Biochemist: The target is a putative pre-16S rRNA nuclease from Pseudomonadota: MERYPQKYTKALKVLAFDFGTKRIGVAYGQSLTGTAQAVGVIRANDGIPDWNELEALVNNWQPDVFVVGLPFNMDDSESELLLRAQKFGKRLNGRLHKPCFGVDERLTSFEARGEMLRGESSGEVDALAARLILEAWLDGLPPLAATAD

The starting binder is this miniprotein: SEEEERRYRELMGELGEEAIEDARRLARNLRSGEDAARGLRRIKRNLRRYGFSPRFIAELEKMYLEAARERLQ

Modelled complex:
């Protein structure tokens, strides 16, 4: 799974996802301001998203691209979840026809992980995780001027 | 050249309008002063990287902070 676009010519609106088999956290952000905000949680059944809920978010936020957190781990159980997250990204691309990029979740900032540890272990945690994923992705995205030819 | 300057000015104007819209949207959904401060730092950093003028960034900061204050009251 690609991590960043090879080239892009306009500011990007982004929906990012914290994949889970029962719930998927969602965040919205924009490359120009480099900001992200938690915007929801959608239901999933064994990793298959509720497409009505997902499409409603896409219609509301009008993203240009998708970002999916990739749960890398040294552990075999994380290897299975990683494959499911990658498949979810393929489903997003295939169904909605927008580019989809991956973020290694181990790259989220230590400060942001501290927020999760202090925090709420509710549905809000899923959406916060998606915000952290998107912030990490935005931090690594080259500025538009740097990618212009 | 004058053509290149016109194109650059047009692009920056379009990006400027998008930055204003995004900052307003972010402000309307703020949940805390900590989120507001975090958002402001990220906005200023990224707009500087895009080459926006200090004057533009200062004006956007003022608008963002006023919107944030209204939201968080």
């Amino acid at each position: 799974m690609e991590r960043y676009p090879q080239k892009y010519t306009k500011a990007l609106k982004v929906l990012a996802f914290d994949f889970g088999t029962k719930r998927i956290g969602v965040a919205y952000g924009q490359s120009l301001t480099g900001t992200a905000q938690a915007v929801g949680v959608i239901r999933a059944n064994d990793g298959i998203p509720d497409w009505n809920e997902l499409e409603a978010l896409v219609n509301n936020w009008q993203p240009d691209v998708f970002v999916v957190g990739l749960p890398f781990n040294m552990d075999d159980s994380e290897s299975e979840l990683l494959l499911r997250a990658q498949k979810f990204g393929k489903r997003l691309n295939g169904r909605l026809h927008k580019p989809c990029f991956g973020v290694d979740e181990r790259l989220t900032s230590f400060e942001a992980r501290g927020e999760m540890l202090r925090g709420e272990s509710s549905g809000e945690v899923d959406a916060l995780a998606a915000r952290l994923i998107l912030e990490a992705w935005l931090d690594g995205l080259p500025p538009l001027a740097a990618t212009a030819d | 050249s004058e053509e290149e300057e016109r194109r650059y000015r047009e692009l920056m104007g379009e990006l400027g309008e998008e930055a204003i819209e995004d900052a307003r949207r972010l402000a309307r959904n703020l949940r805390s002063g900590e989120d507001a401060a975090r958002g402001l730092r990220r906005i200023k950093r990224n707009l500087r990287r895009y080459g926006f003028s200090p004057r533009f960034i200062a004006e956007l900061e003022k608008m963002y902070l006023e919107a944030a204050r209204e939201r968080l009251q």

Where do they meet?

Structural biologist: Two binder helices lie over the target's Tyr28 to Gln37 stretch, two strands joined by a loop carrying Leu32 and Thr33. Nearby are the target's Arg131, Glu135 and Asp139 on a helix, and Leu141 to Ala145 in its tail. Every structure and binding verdict here is computed, not measured. We compare each mutant with the parent, the best design so far.

Biochemist: After E18Q/R38A, does the binder bind more or less avidly?

Structural biologist: Less avidly, the prediction says. Binder Arg38 forms a salt bridge with target Glu135, albeit near the like-charged Arg131, and alanine reaches neither. Gln18 settles against target Leu32, but binder Asp35 loses its bridge to Arg131. The lost charge pairs may be the cost.

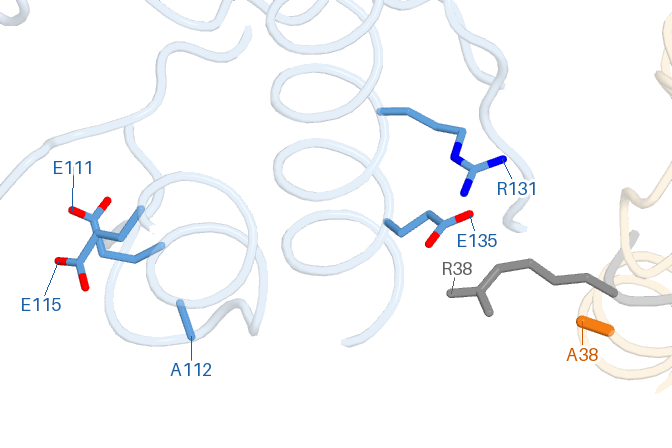
R38A near target Glu115, Arg131 and Glu135, with the old side chain gray, the new one orange and target residues blue. Only one of the repeated predictions is pictured each time, with dashes for its possible hydrogen bonds; only those that persist from model to model count as bonds in the text.

Biochemist: How would you describe the impact of D35E?

Structural biologist: Positive in the model, so it joins the parent. Binder Asp35 pairs with target Arg131, whereas the longer glutamate only grazes target Gln37. The contacts don't explain the gain.

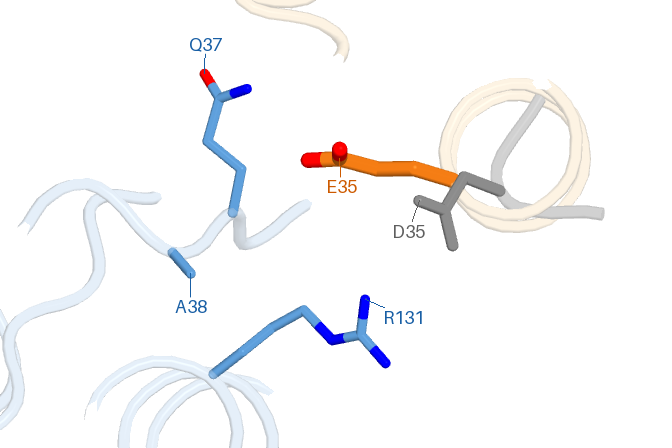
D35E beside target Gln37, Ala38 and Arg131.

Biochemist: Tell me plainly whether L15M/N29H/L30Q/G39S helps or harms binding.

Structural biologist: Harms, as predicted. Binder Met15 keeps leucine's contact with target Leu32 but loses Leu144. His29 trades target Trp61 for Gln37, Gln30 makes no lasting contact, and Ser39 only brushes the target. Binder Glu35 gains a bridge to Arg131, but no substitution can be judged separately.

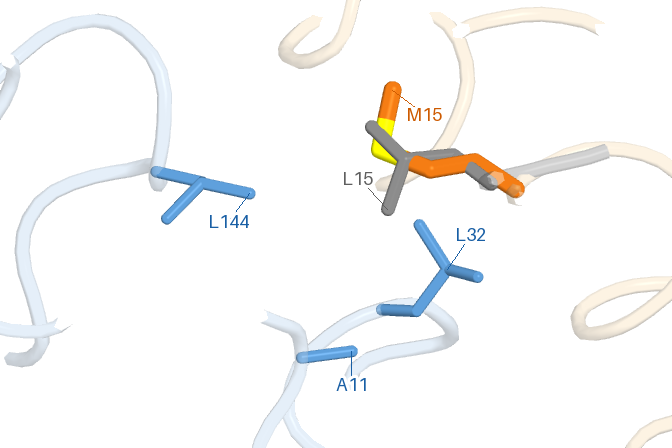
L15M with target Ala11, Leu32 and Leu144.

Biochemist: For A19I, which way does binding move?

Structural biologist: Downward, by the computation. Binder Ala19 rests on target Leu32, and isoleucine also reaches Thr33. However, binder Asp22 loses its hydrogen bond to Thr33 and bonds to target Tyr28 instead. I infer that the branched side chain crowds its neighbor off the loop.

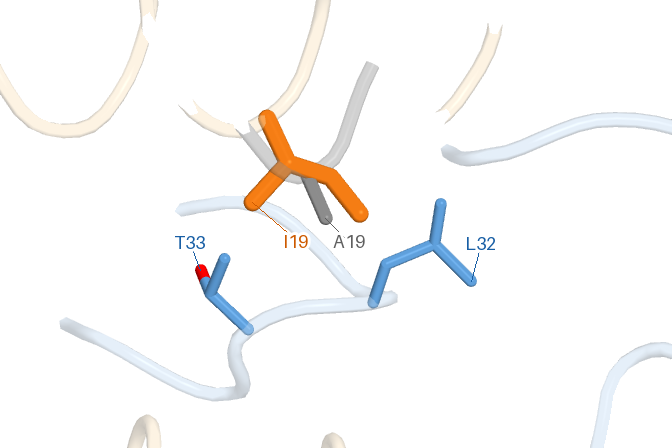
A19I against target Leu32 and Thr33.

Biochemist: Does L15N/Y50N bind more or less avidly?

Structural biologist: Far more avidly, the model suggests, and both substitutions carry forward. Binder Asn15 retains leucine's contacts with target Leu32 and Leu144 and adds hydrogen bonds to the backbone of Thr9 and Ala11. Binder Asn50 gives up tyrosine's contact with target Pro143, keeps its backbone bond to Leu144, and adds others to Ser31 and Leu32. Binder Arg49 also gains a bond to the target's Leu141 backbone. A short amide can both donate and accept hydrogen bonds, which probably suits these exposed loop backbones, though the credit is shared.

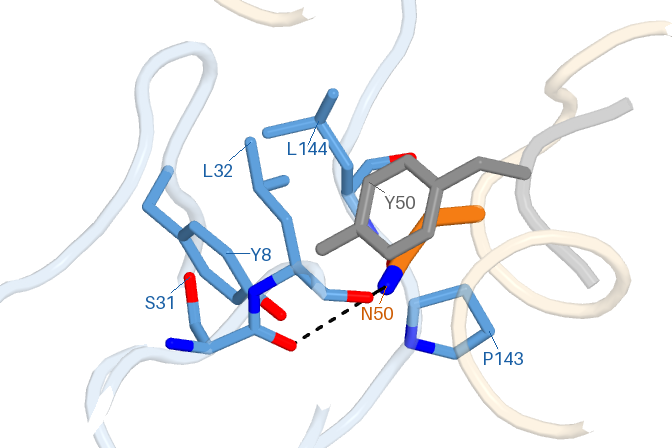
Y50N among target Tyr8, Ser31, Leu32, Pro143 and Leu144.

Biochemist: What is the impact of L26E/R38H/R49V/F52Y?

Structural biologist: Strongly negative, the prediction indicates. Binder Glu26 still touches target Thr35, and Tyr52 still touches Leu32. His38 replaces the salt bridge to target Glu135 with a hydrogen bond. Val49 contacts target Pro143 but loses arginine's bond to Leu141, and binder Asn15 lets go of Thr9. Those lost backbone bonds are plausible causes.

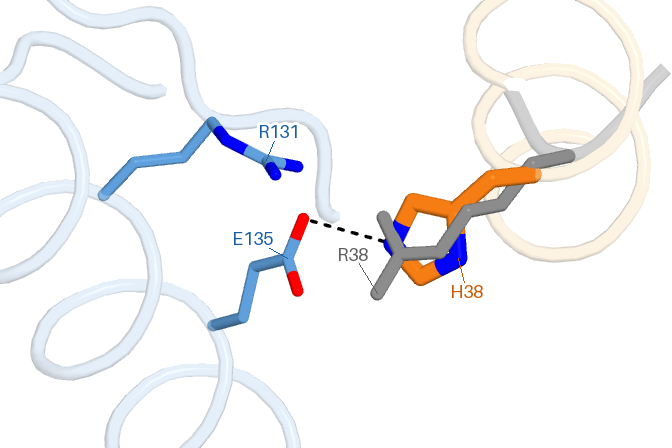
R38H near target Arg131 and Glu135.

Biochemist: Does L11M/E18A/D22R/R38Y help or harm?

Structural biologist: Helps, in the model, and this mutant becomes the parent. Binder Asp22 touches target Gln30 and Thr33, whereas arginine also lies along Tyr28 and Thr35, hydrogen bonding to Gln37 and to both side chain and backbone of Thr35. Tyr38 leans on and hydrogen bonds to target Glu135 without putting a positive charge beside Arg131. Met11 only skims the target, and Ala18 loses target Ala11 but keeps its backbone bond to Gln30. Arginine's reach is a tempting explanation, but it isn't isolated.

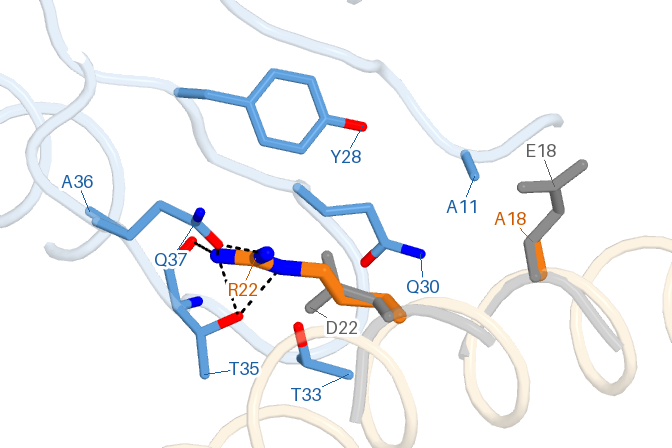
D22R and E18A with target Ala11, Tyr28, Gln30, Thr33, Thr35 and Gln37.

Biochemist: And the direction for N15A/R42K?

Structural biologist: Sharply downward in predicted binding, with no trustworthy placement on the target. Alanine cannot make binder Asn15's side-chain hydrogen bonds. Binder Arg42 bridges to target Asp139 while bonding to the Gly34 backbone, and lysine keeps the charge but lacks the broad guanidinium group. Either substitution could be responsible.

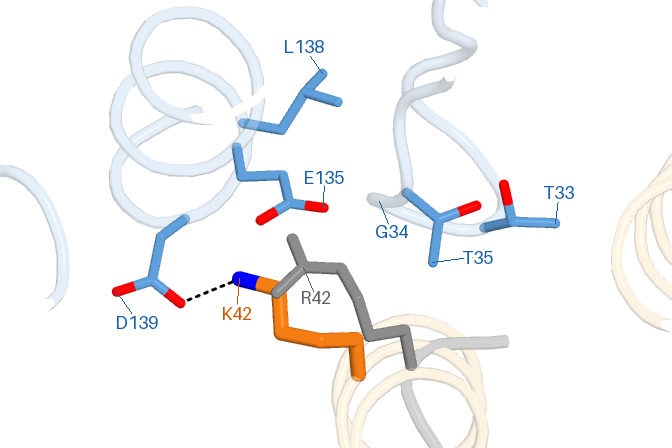
R42K near target Gly34, Glu135 and Asp139.

Biochemist: With R49Q, is binding more or less avid?

Structural biologist: Much less avid, we would expect, as the model cannot dock it convincingly. In the parent, binder Arg49 hydrogen bonds to the target's Leu141 backbone. Glutamine is also a donor, but shorter and neutral, so reach or charge seems to matter.

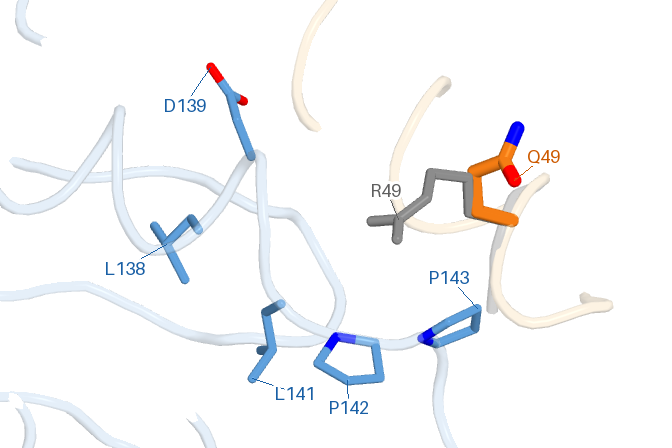
R49Q, laid onto the parent's pose, near target Asp139, Leu141 and Pro143.

Biochemist: How would you describe the effect of I43A/N46L?

Structural biologist: Very negative, computationally, with no reliable complex. Binder Ile43 covers target Thr33 and Thr35, and binder Asn46 hydrogen bonds to the Thr33 backbone. Alanine would shrink that cover and leucine cannot supply that bond, so both are suspects.

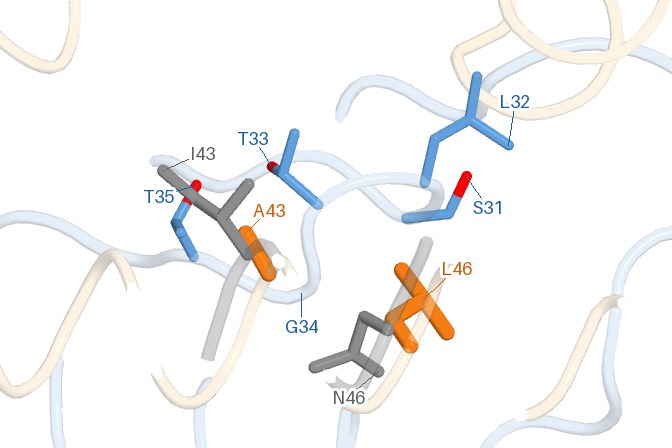
N46L and I43A, laid onto the parent's pose, along target Ser31 to Thr35.

Biochemist: Plainly, does R42H help or harm?

Structural biologist: It is predicted to harm greatly, leaving the binding mode uncertain. Histidine is shorter and mostly uncharged, so it probably cannot link target Gly34 and Asp139 as binder Arg42 does. Here that position alone accounts for the drop.

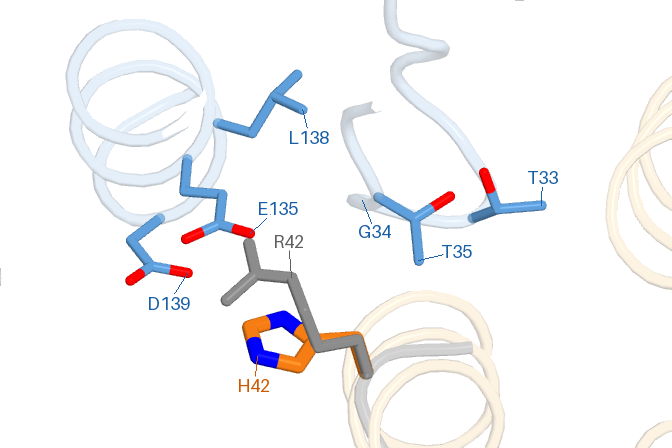
R42H near target Gly34, Glu135 and Asp139.

Biochemist: Which way does Y8Q/R22I move binding?

Structural biologist: Downward, as modeled. Binder Gln8 finds target Thr147, where tyrosine had no lasting partner. Ile22 touches target Gln30 and Thr33 but loses arginine's bonds to Thr35 and Gln37, and binder Asn15 and Ala18 lose their backbone bonds too. A nonpolar side chain seems a poor match for those polar strands.

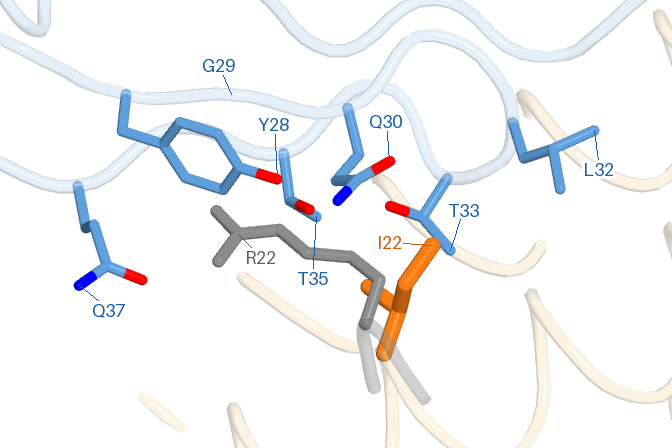
R22I beside target Tyr28, Gln30, Thr33, Thr35 and Gln37.

Biochemist: Does L47W bind more or less avidly?

Structural biologist: Far less avidly, according to the prediction, which finds no credible pose. Binder Leu47 nestles against target Leu32 and Thr33. Tryptophan is hydrophobic too, but presumably too bulky for that space.

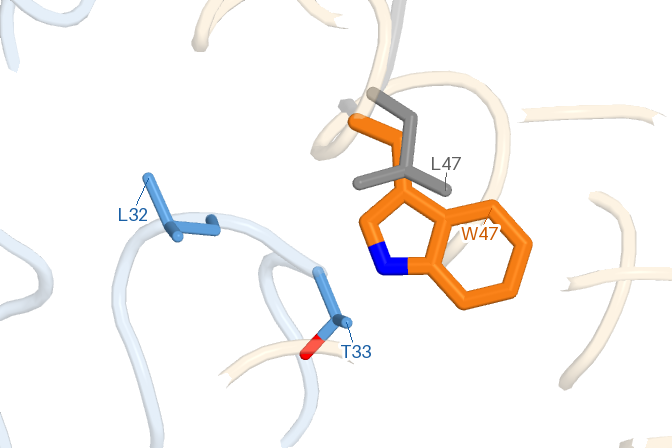
L47W, laid onto the parent's pose, with target Leu32 and Thr33.

Biochemist: What impact does N15E/R22N have?

Structural biologist: A negative one, in the model. Binder Glu15 touches target Leu32 and Leu144 but lacks asparagine's bonds to Thr9 and Ala11, perhaps because a carboxylate cannot donate. Asn22 bonds to target Thr33 and Thr35 but misses Tyr28 and Gln37, so polarity may not replace arginine's length.

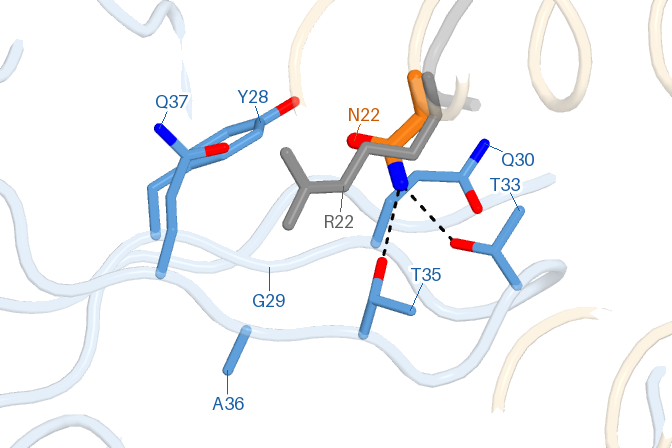
R22N beside target Tyr28, Gln30, Thr33, Thr35 and Gln37.

Biochemist: Does E14I/R42Y help or harm binding?

Structural biologist: Harms severely, by prediction, and no dependable arrangement emerges. Isoleucine cannot form binder Glu14's salt bridge with target Lys10, nor tyrosine binder Arg42's with target Asp139. This fits a preference for arginine at 42, though both losses may contribute.

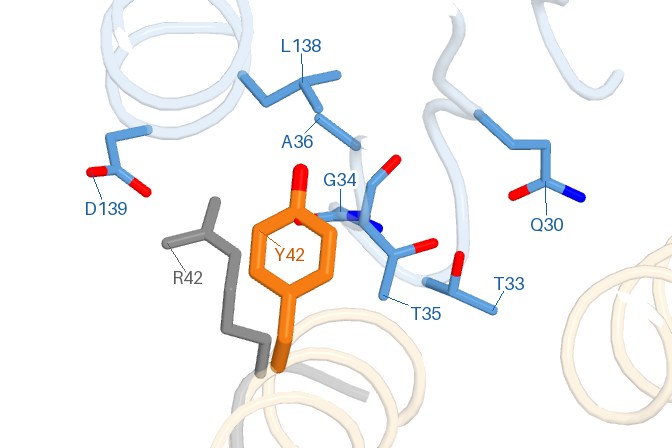
R42Y, laid onto the parent's pose, near target Gly34, Leu138 and Asp139.

Biochemist: For N15Y/N50Y, what is the direction?

Structural biologist: Steeply downward in computed binding, with the pose unresolved. Both binder asparagines bond to target backbone, and large rings probably cannot copy that close fit. The starting design docks with Tyr50, so I suspect Tyr15 or the combination.

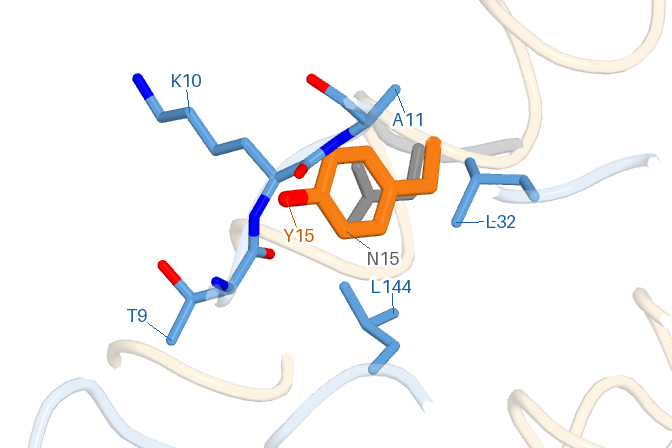
N15Y, laid onto the parent's pose, among target Thr9, Lys10, Ala11, Leu32 and Leu144.

Biochemist: After E35Y/I43S, is binding more or less avid?

Structural biologist: Much less avid, the model says, and it cannot place the binder with confidence. Binder Glu35 only grazes target Arg131, while serine would strip away binder Ile43's nonpolar cover of target Thr33 and Thr35. That seems the likelier cause, though Ile43 is never changed alone.

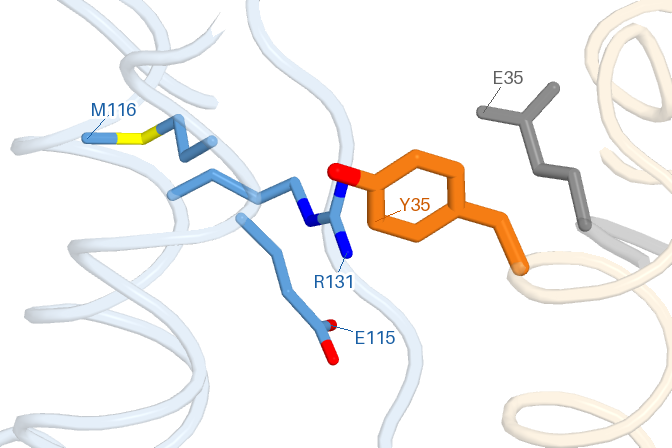
E35Y, laid onto the parent's pose, near target Glu115, Met116 and Arg131.

Biochemist: Which design comes out best?

Structural biologist: The one carrying L11M/L15N/E18A/D22R/D35E/R38Y/Y50N, predicted to bind far better than the start, with a confidently modeled interface: SEEEERRYREMMGENGEAAIERARRLARNLRSGEEAAYGLRRIKRNLRRNGFSPRFIAELEKMYLEAARERLQ

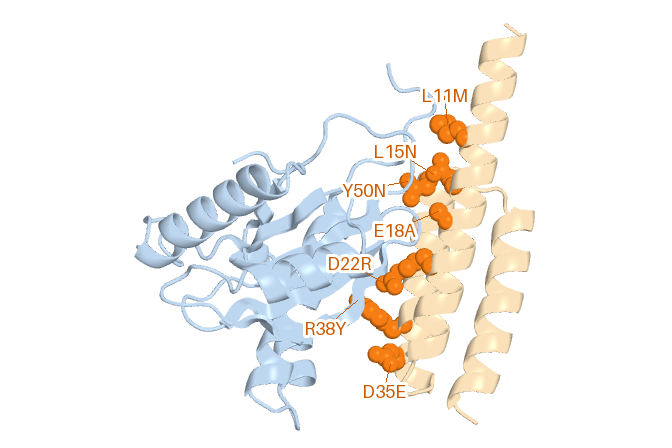
The final complex, with the target pale blue, the binder pale orange and side chains that differ from the start as orange spheres.

Biochemist: So what does this target want from a binder?

Structural biologist: The predictions favor hydrogen bonds to its exposed backbone, arranged around a snug nonpolar grip on its Leu32 loop. On the binder, that means asparagines at 15, 46 and 50, a small residue at 19, and medium aliphatic side chains at 43 and 47. They favor arginine at 42 for target Gly34 and Asp139, at 49 for Leu141, and at 22 for the strands. Binder Tyr38 suits target Glu135, while a salt bridge from position 35 to Arg131 looks dispensable.

The clearest things to avoid, from single substitutions, are extra bulk at binder positions 19 and 47 and shorter, neutral replacements for Arg42 and Arg49. The other preferences rest largely on combined substitutions and are less certain.